An expansin from the PACMAD clade of grasses poses a mixed chemical problem. The site considered here sets aromatic and methionine side chains among asparagines, histidines and glycine-rich loops, so a binder must cover greasy surface without stranding polar groups.

Target sequence: MSSASADVVATSAPPPPSSAPAPPIGWLRAHATFYGGADASGTMGGACGYGNLYAQGYGSRTAALSTVLFNDGASCGQCYKIACDRKLEPTWCKPGVTVTVTATNFCPPNLELPDGGWCNSQRPHFDMAQPSWEKIGIASRGIIPVIYQRVPCVRRGGVRFMINGHDYFNLVLVTNVGGAGSIKSMDVKSSDSADWMPMARNWGANFHSMAYLSGKMLSFRVTITDGQTLVFTNVVPAGWTFGMTFASNLQFKSSP

Starting nanobody: QVQLQESGGGLVQAGGSLRLSCAASGTTFRILAMGWYRQAPGKERELVAGISRHGDTKYADSVKGRFTISRDNAKNTVYLQMNSLKPEDTAVYYCAVLVLEDIVEQRFRDYWGQGTQVTVSS

In silico complex, binder last:
Amino acid sequence: MSSASADVVATSAPPPPSSAPAPPIGWLRAHATFYGGADASGTMGGACGYGNLYAQGYGSRTAALSTVLFNDGASCGQCYKIACDRKLEPTWCKPGVTVTVTATNFCPPNLELPDGGWCNSQRPHFDMAQPSWEKIGIASRGIIPVIYQRVPCVRRGGVRFMINGHDYFNLVLVTNVGGAGSIKSMDVKSSDSADWMPMARNWGANFHSMAYLSGKMLSFRVTITDGQTLVFTNVVPAGWTFGMTFASNLQFKSSP
Amino acid sequence: QVQLQESGGGLVQAGGSLRLSCAASGTTFRILAMGWYRQAPGKERELVAGISRHGDTKYADSVKGRFTISRDNAKNTVYLQMNSLKPEDTAVYYCAVLVLEDIVEQRFRDYWGQGTQVTVSS
């Protein structure tokens, strides 16, 4: 499982202590570094399980989240609007711009540092894909104070399902999720049963079912973290094989 | 590369017990699921019990209440405790694991043990 590391760990100065004014209503305070290189090629294979972010349609507007934000993978897919906090960093913030990123990876504590570094277990931190960080900060700085808020994810097309695994262990990756962006729960139903079977999170955006599903047409019932539920009836045809991806024609609304 | 070492099979009288073990070695941090399958002569291989990386379990109906799957994450070892054995449980038992081999390309691979014979005499 690939985890993010900041490309720039030696900054010229840390942000000032948090004696600064409170952030605007609805915004929270964090810090942001960047990783993955100028073309974001090093951001692939993150802890959310999306693999190649360009192939999955996530591009370079992505971030790795520190422990308190990542929530053990439950935050995978959710979207954040981020702005550089110019009150704390008047020189290295680009004025008047924000960027919206998708959570795609985990930024772990650096156990070689006494306090675990910027992504320690207590700090809210974004390790952003470099092109996205550069929309709000000046790269020679390396670290900036930010304010952020969760926002609905905007996606083109329908929710997609990729099925991996083997018989009796079906691992389903859910991608292109709008609305809250992150999945609360998921159920599967095969064409030969009326019963919905709950799935469990395996890792990131991957959920598993230990039912025998091969050869059967499959439906998914997906509840996202803002409470919306959609039923993707027969989105997987009976001829499916492990490794295939199936796109639906349904998408979550920006808010319930 | 993942290698599996199975042990614990053998001959036992009906009503008896056996404990199978399967130790995985190699690049094992990406094991997503482990399980036991069995194949009797002339029959298809069937799931006996499976366990996810998080401890979720699944049992074949024919073994529920008699068999218990467990895992020791520190040792990357899966166990199958088989109680109240019946002649119908006679089969070759295989350990299998599902591994994520390439996280970027999302390539998954099965690894299977060599099999261990369990024979239940009446």

All structures and outcomes here are computed, and none has been tested experimentally. Numbering runs sequentially along each chain, without an antibody scheme. Each design is compared with the parent, the best design so far. Replacements are always in the binder, whose three binding loops are CDR1, CDR2 and CDR3.

## Design 1: positions 32, 53 and 108

What follows from changing leucine 32 to tyrosine, arginine 53 to asparagine and phenylalanine 108 to leucine? Leu32 (CDR1) only grazes the target, Arg53 (CDR2) hydrogen-bonds to the target's Asn202 backbone, and Phe108 (CDR3) rests on its Asn164 and Leu171.

Prediction: The design ranks worse. Tyr32 reaches the target's Phe169, Asn202 and Trp203, and Asn53 bonds to Asn202. However, Leu108 loses Leu171, and the binder's framework Tyr37 loses its hydrogen bond to the target's Asp167 backbone. No single replacement can be blamed.

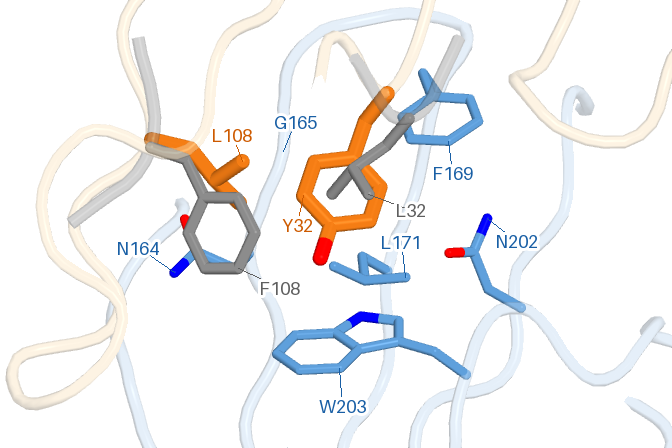
Leucine 32 to tyrosine and phenylalanine 108 to leucine (old side chains gray, new orange), with the target's Asn164, Phe169, Leu171 and Trp203 in blue. Each close-up shows one of several predicted models, with close polar atoms joined by dashes; the text follows the consensus of the predictions, so the two can differ.

## Design 2: positions 32, 98 and 103

How does the binder fare with leucine 32 to histidine, leucine 98 to arginine and isoleucine 103 to glutamine? Leu32 makes only glancing contact. In CDR3, Leu98 touches the target's Gly165 and Phe169, and Ile103 its Met1, Ser2, Gly45 and Trp203.

Prediction: It ranks far worse, and no reliable binding arrangement emerges. Burying arginine's charge against Phe169 could be costly, but the three effects cannot be separated.

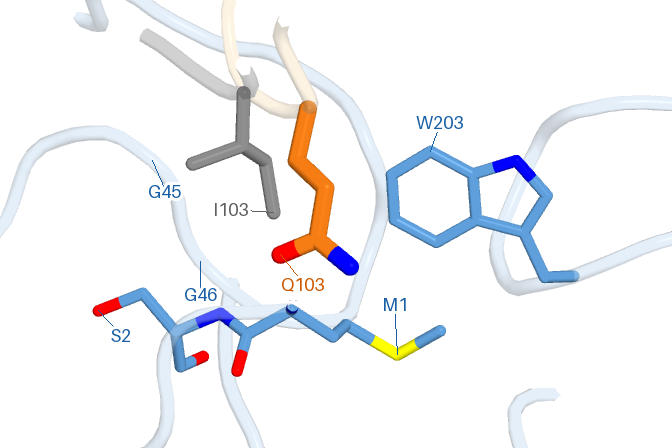
Isoleucine 103 to glutamine, overlaid on the parent's pose near the target's Met1, Gly45 and Trp203.

## Design 3: position 33

Ala33, in CDR1, touches the target's Phe169. What does changing alanine 33 to phenylalanine do?

Prediction: Predicted affinity rises, and this becomes the parent. The ring meets the target's His166, Phe169 and Met210, while the binder's Leu32 settles against Phe169. A closer fit to this largely nonpolar patch probably helps.

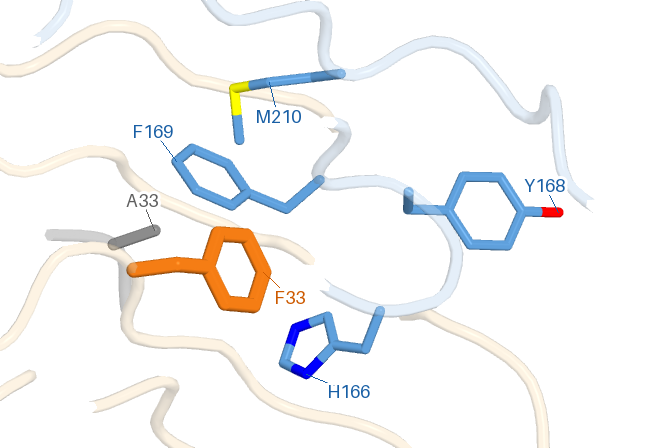
Alanine 33 to phenylalanine, beside the target's His166, Phe169 and Met210.

## Design 4: position 33

Phe33 spans the target's His166, Phe169 and Met210. What happens on changing phenylalanine 33 to valine?

Prediction: Predicted binding is essentially unchanged. Valine touches only Phe169, suggesting that the ring's wider reach is dispensable in this parent. Phe33 stays.

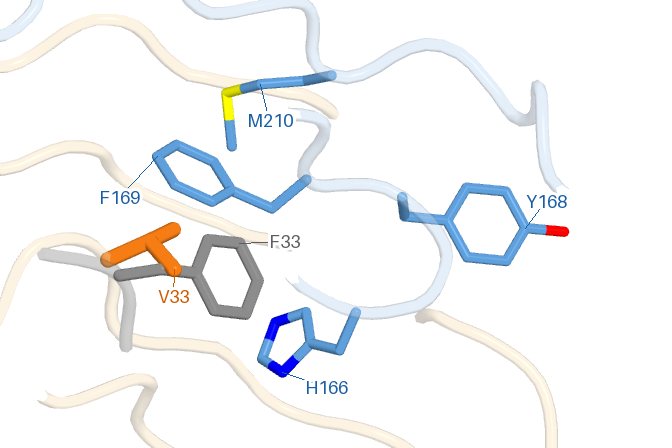
Phenylalanine 33 to valine, near the target's His166, Phe169 and Met210.

## Design 5: positions 30, 103 and 108

Arg30 (CDR1) lies against the target's Met1, Ile103 against its Met1, Gly45 and Trp203, and Phe108 against its Asn164 and Leu171. What comes of arginine 30 to lysine, isoleucine 103 to aspartate and phenylalanine 108 to valine?

Prediction: The ranking holds about level, so the parent stays. Lys30 makes little contact, Asp103 hydrogen-bonds to the target's Ser2, and Val108 retains only Asn164. New packing by the binder's Leu32, Asp56 and Leu98 may offset the losses.

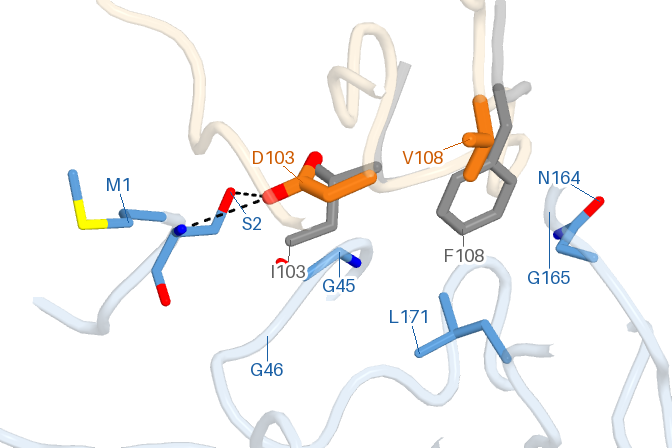
Isoleucine 103 to aspartate and phenylalanine 108 to valine, with the target's Ser2, Gly45, Asn164 and Leu171.

## Design 6: position 56

Asp56, in CDR2, hydrogen-bonds to the target's His208. How does changing aspartate 56 to valine affect the ranking?

Prediction: It ranks worse. Valine still touches His208 but cannot accept a hydrogen bond, which likely explains the drop.

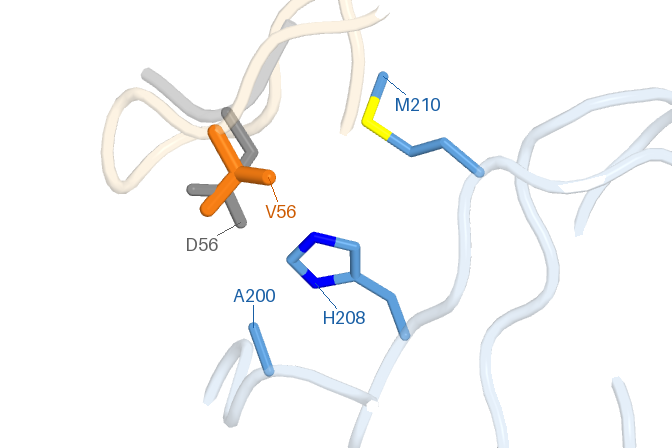
Aspartate 56 to valine, beside the target's His208 and Met210.

## Design 7: position 58

What is the effect of lysine 58 to arginine? This CDR2 lysine lies along the target's Met210.

Prediction: Predicted affinity hardly moves, and lysine is retained. Arginine adds contact with the target's Tyr168 and a hydrogen bond to the Met210 backbone. These may merely replace interactions with water.

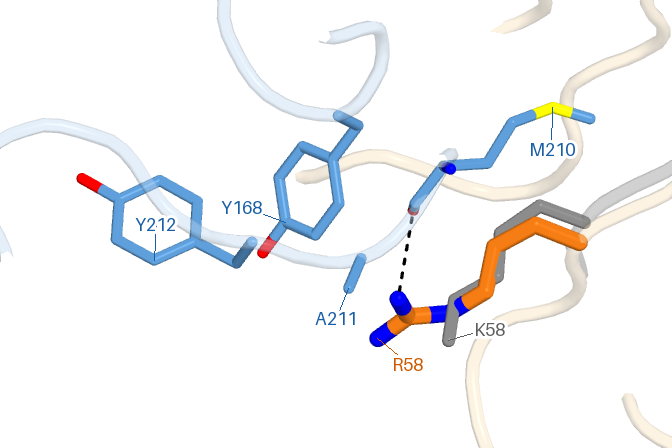
Lysine 58 to arginine, near the target's Tyr168 and Met210.

## Design 8: position 98

Leu98 sits against the target's Gly165 and Phe169. What results from changing leucine 98 to phenylalanine?

Prediction: Predicted binding is improved, making this the parent. Phe98 keeps both contacts and adds the target's Asn164 and His166. The binder's Tyr37 also bonds to His166 and touches Tyr168. Glycine leaves the target's backbone exposed, and a flat, uncharged ring probably covers it well.

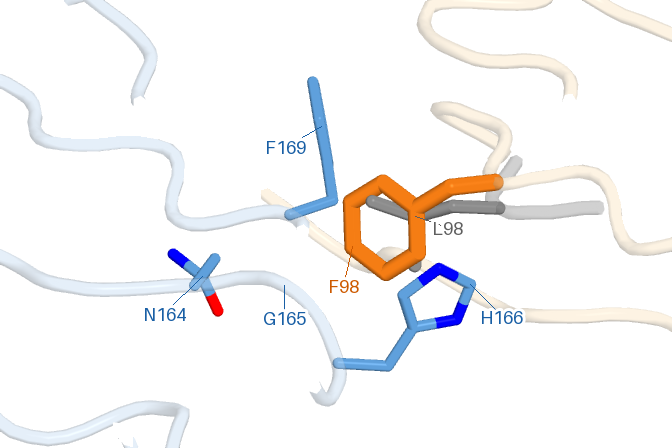
Leucine 98 to phenylalanine, with the target's Asn164, Gly165, His166 and Phe169.

## Design 9: position 52

In this parent, CDR2's Ser52 just brushes the target's His208. How does serine 52 to tyrosine fare?

Prediction: Predicted affinity falls. Tyrosine bonds to the target's Tyr168 backbone and touches Phe169 and Met210. However, the binder's Phe33 loses Met210, Tyr37 loses its His166 bond, and Arg53 no longer packs against Asn202. The large ring seems to crowd its neighbours.

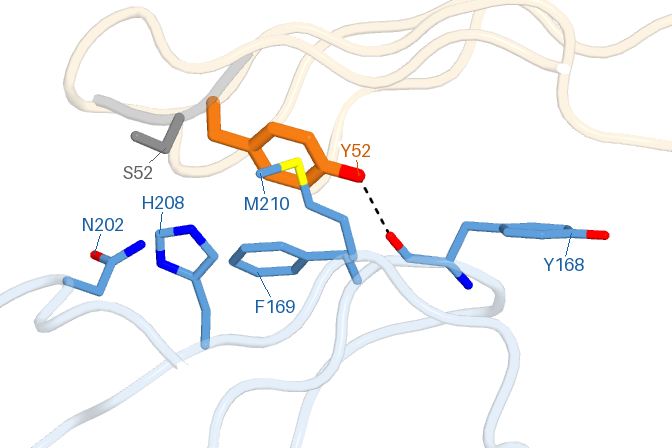
Serine 52 to tyrosine, among the target's Tyr168, Phe169, His208 and Met210.

## Design 10: position 103

Ile103 now packs only against the target's Gly45. Does changing isoleucine 103 to valine matter?

Prediction: The design ranks about the same and is not carried forward. Valine touches the target's Gly45 and Trp203. Together with the aspartate in design 5, this suggests a fairly permissive position.

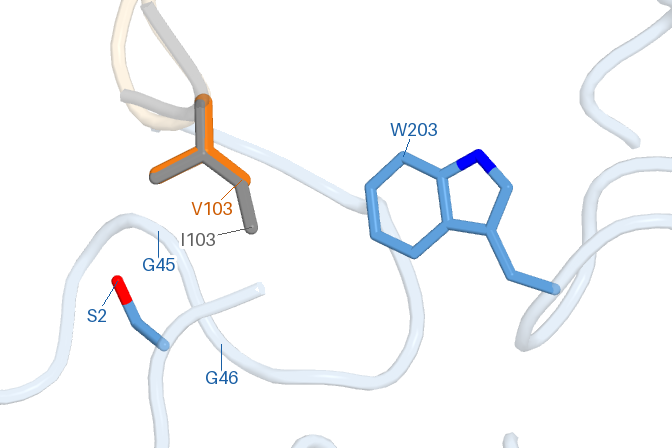
Isoleucine 103 to valine, near the target's Gly45 and Trp203.

## Design 11: position 33

With Phe98 in place, Phe33 still contacts the target's His166, Phe169 and Met210. What does phenylalanine 33 to leucine bring?

Prediction: Predicted binding is sharply reduced. Leucine keeps only Phe169, and the binder's Tyr37 loses its hold on the target's His166, Asp167 and Tyr168. Valine also kept only Phe169, at no evident cost, so lost packing at position 33 is an incomplete explanation. Leucine's shape may unsettle the nearby framework contacts, or the different parent may matter.

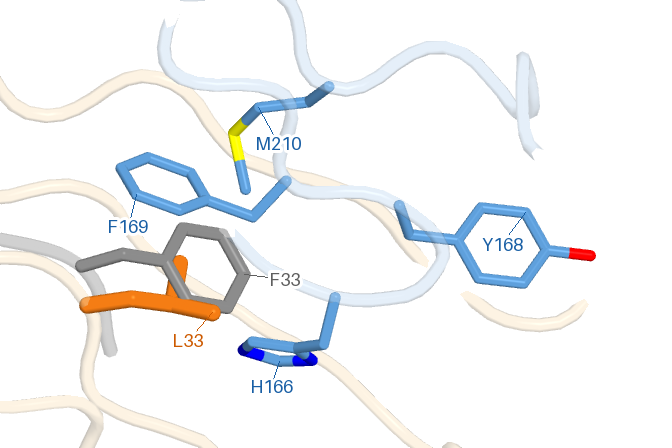
Phenylalanine 33 to leucine, beside the target's His166, Tyr168, Phe169 and Met210.

## Design 12: position 104

Val104, in CDR3, touches the target's Met44 and forms a backbone-to-backbone hydrogen bond with its Asn52. What about valine 104 to isoleucine?

Prediction: The ranking is practically unchanged, and valine stays. Both interactions persist, and the extra carbon apparently finds nothing new to cover.

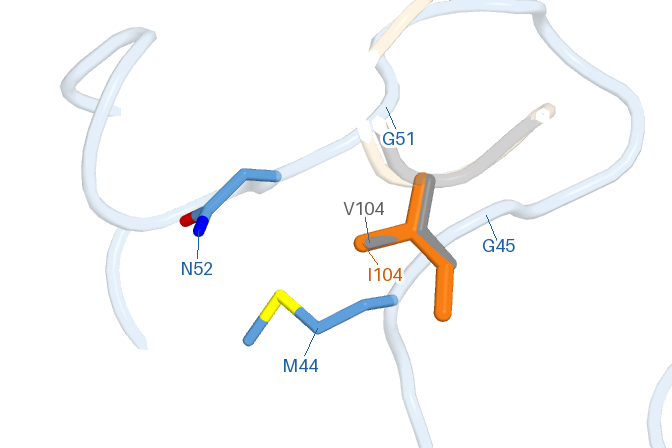
Valine 104 to isoleucine, with the target's Met44 and Asn52.

## Design 13: position 51

Ile51, in CDR2, scarcely reaches the target's Met210. What happens with isoleucine 51 to threonine?

Prediction: Predicted affinity is much the same, so the parent stands. Threonine is equally remote, which probably leaves its polarity with little influence on the interface.

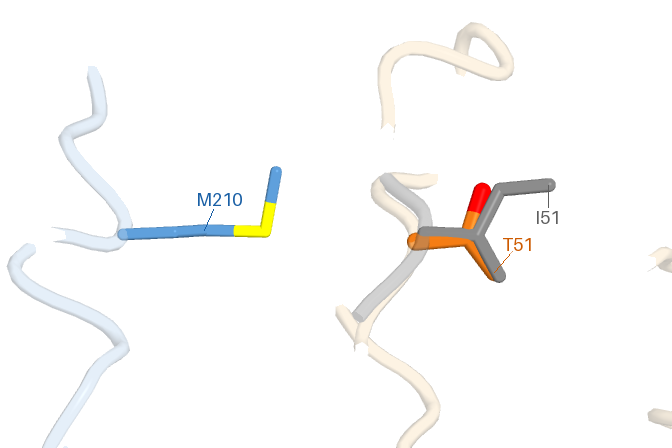
Isoleucine 51 to threonine, near the target's Met210.

## Design 14: positions 53, 106 and 110

Arg53 bonds to the target's Asn202 backbone. In CDR3, Gln106 bonds to the target's Gln56 and Gly49 backbone while touching Gly51 and Met162, and Asp110 rests on its His166. What follows from arginine 53 to asparagine, glutamine 106 to leucine and aspartate 110 to phenylalanine?

Prediction: The design ranks better, and all three replacements are kept. Asn53 bonds to Asn202, Leu106 retains Gly51 and Met162 without the hydrogen bonds, and Phe110 lies against His166. The binder's Phe33 loses His166, and its Tyr37 loses the His166 bond and Tyr168 contact. Burying nonpolar side chains may outweigh these losses, but no replacement can be credited alone, and Asn53 also appeared in the lower-ranked design 1.

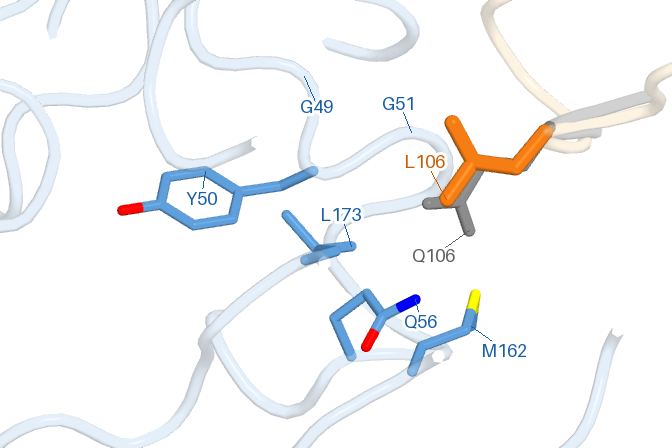
Glutamine 106 to leucine, among the target's Gly49, Gly51, Gln56 and Met162.

## What the predictions favor

Design 14 is the best overall, ranking far better than the start, with a confidently predicted interface. It carries the replacements from designs 3, 8 and 14.

Final nanobody: QVQLQESGGGLVQAGGSLRLSCAASGTTFRILFMGWYRQAPGKERELVAGISNHGDTKYADSVKGRFTISRDNAKNTVYLQMNSLKPEDTAVYYCAVFVLEDIVELRFRFYWGQGTQVTVSS

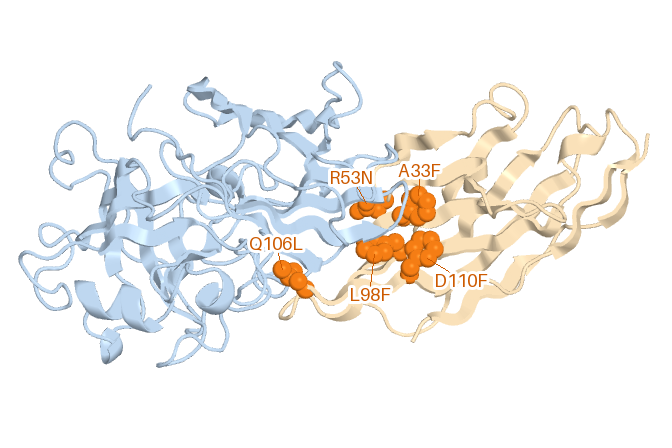
The final complex, target pale blue and binder pale orange, with side chains that differ from the start as orange spheres.

The predictions favor nonpolar cover around the target's Gly165 and Phe169, with phenylalanine at binder positions 33 and 98. Valine also serves at 33, though it was tried only alongside Leu98. In CDR2, they favor a small residue at 52 and a hydrogen-bond partner at 56 for the target's His208, while binder residues 53 and 54 bond to its Asn202.

CDR3 extends the interface through Leu100 and Phe108 on the target's Trp203, and Val104 on its Met44 and Asn52. Leu106 against the target's Met162 and Phe110 against its His166 are supported only as a set with Asn53. Binder positions 51, 58, 103 and 104 tolerate modest changes.

The predictions argue against leucine at 33, tyrosine at 52, valine at 56 and, less certainly, a charge at 98. New contacts appear to offer little when they displace existing ones.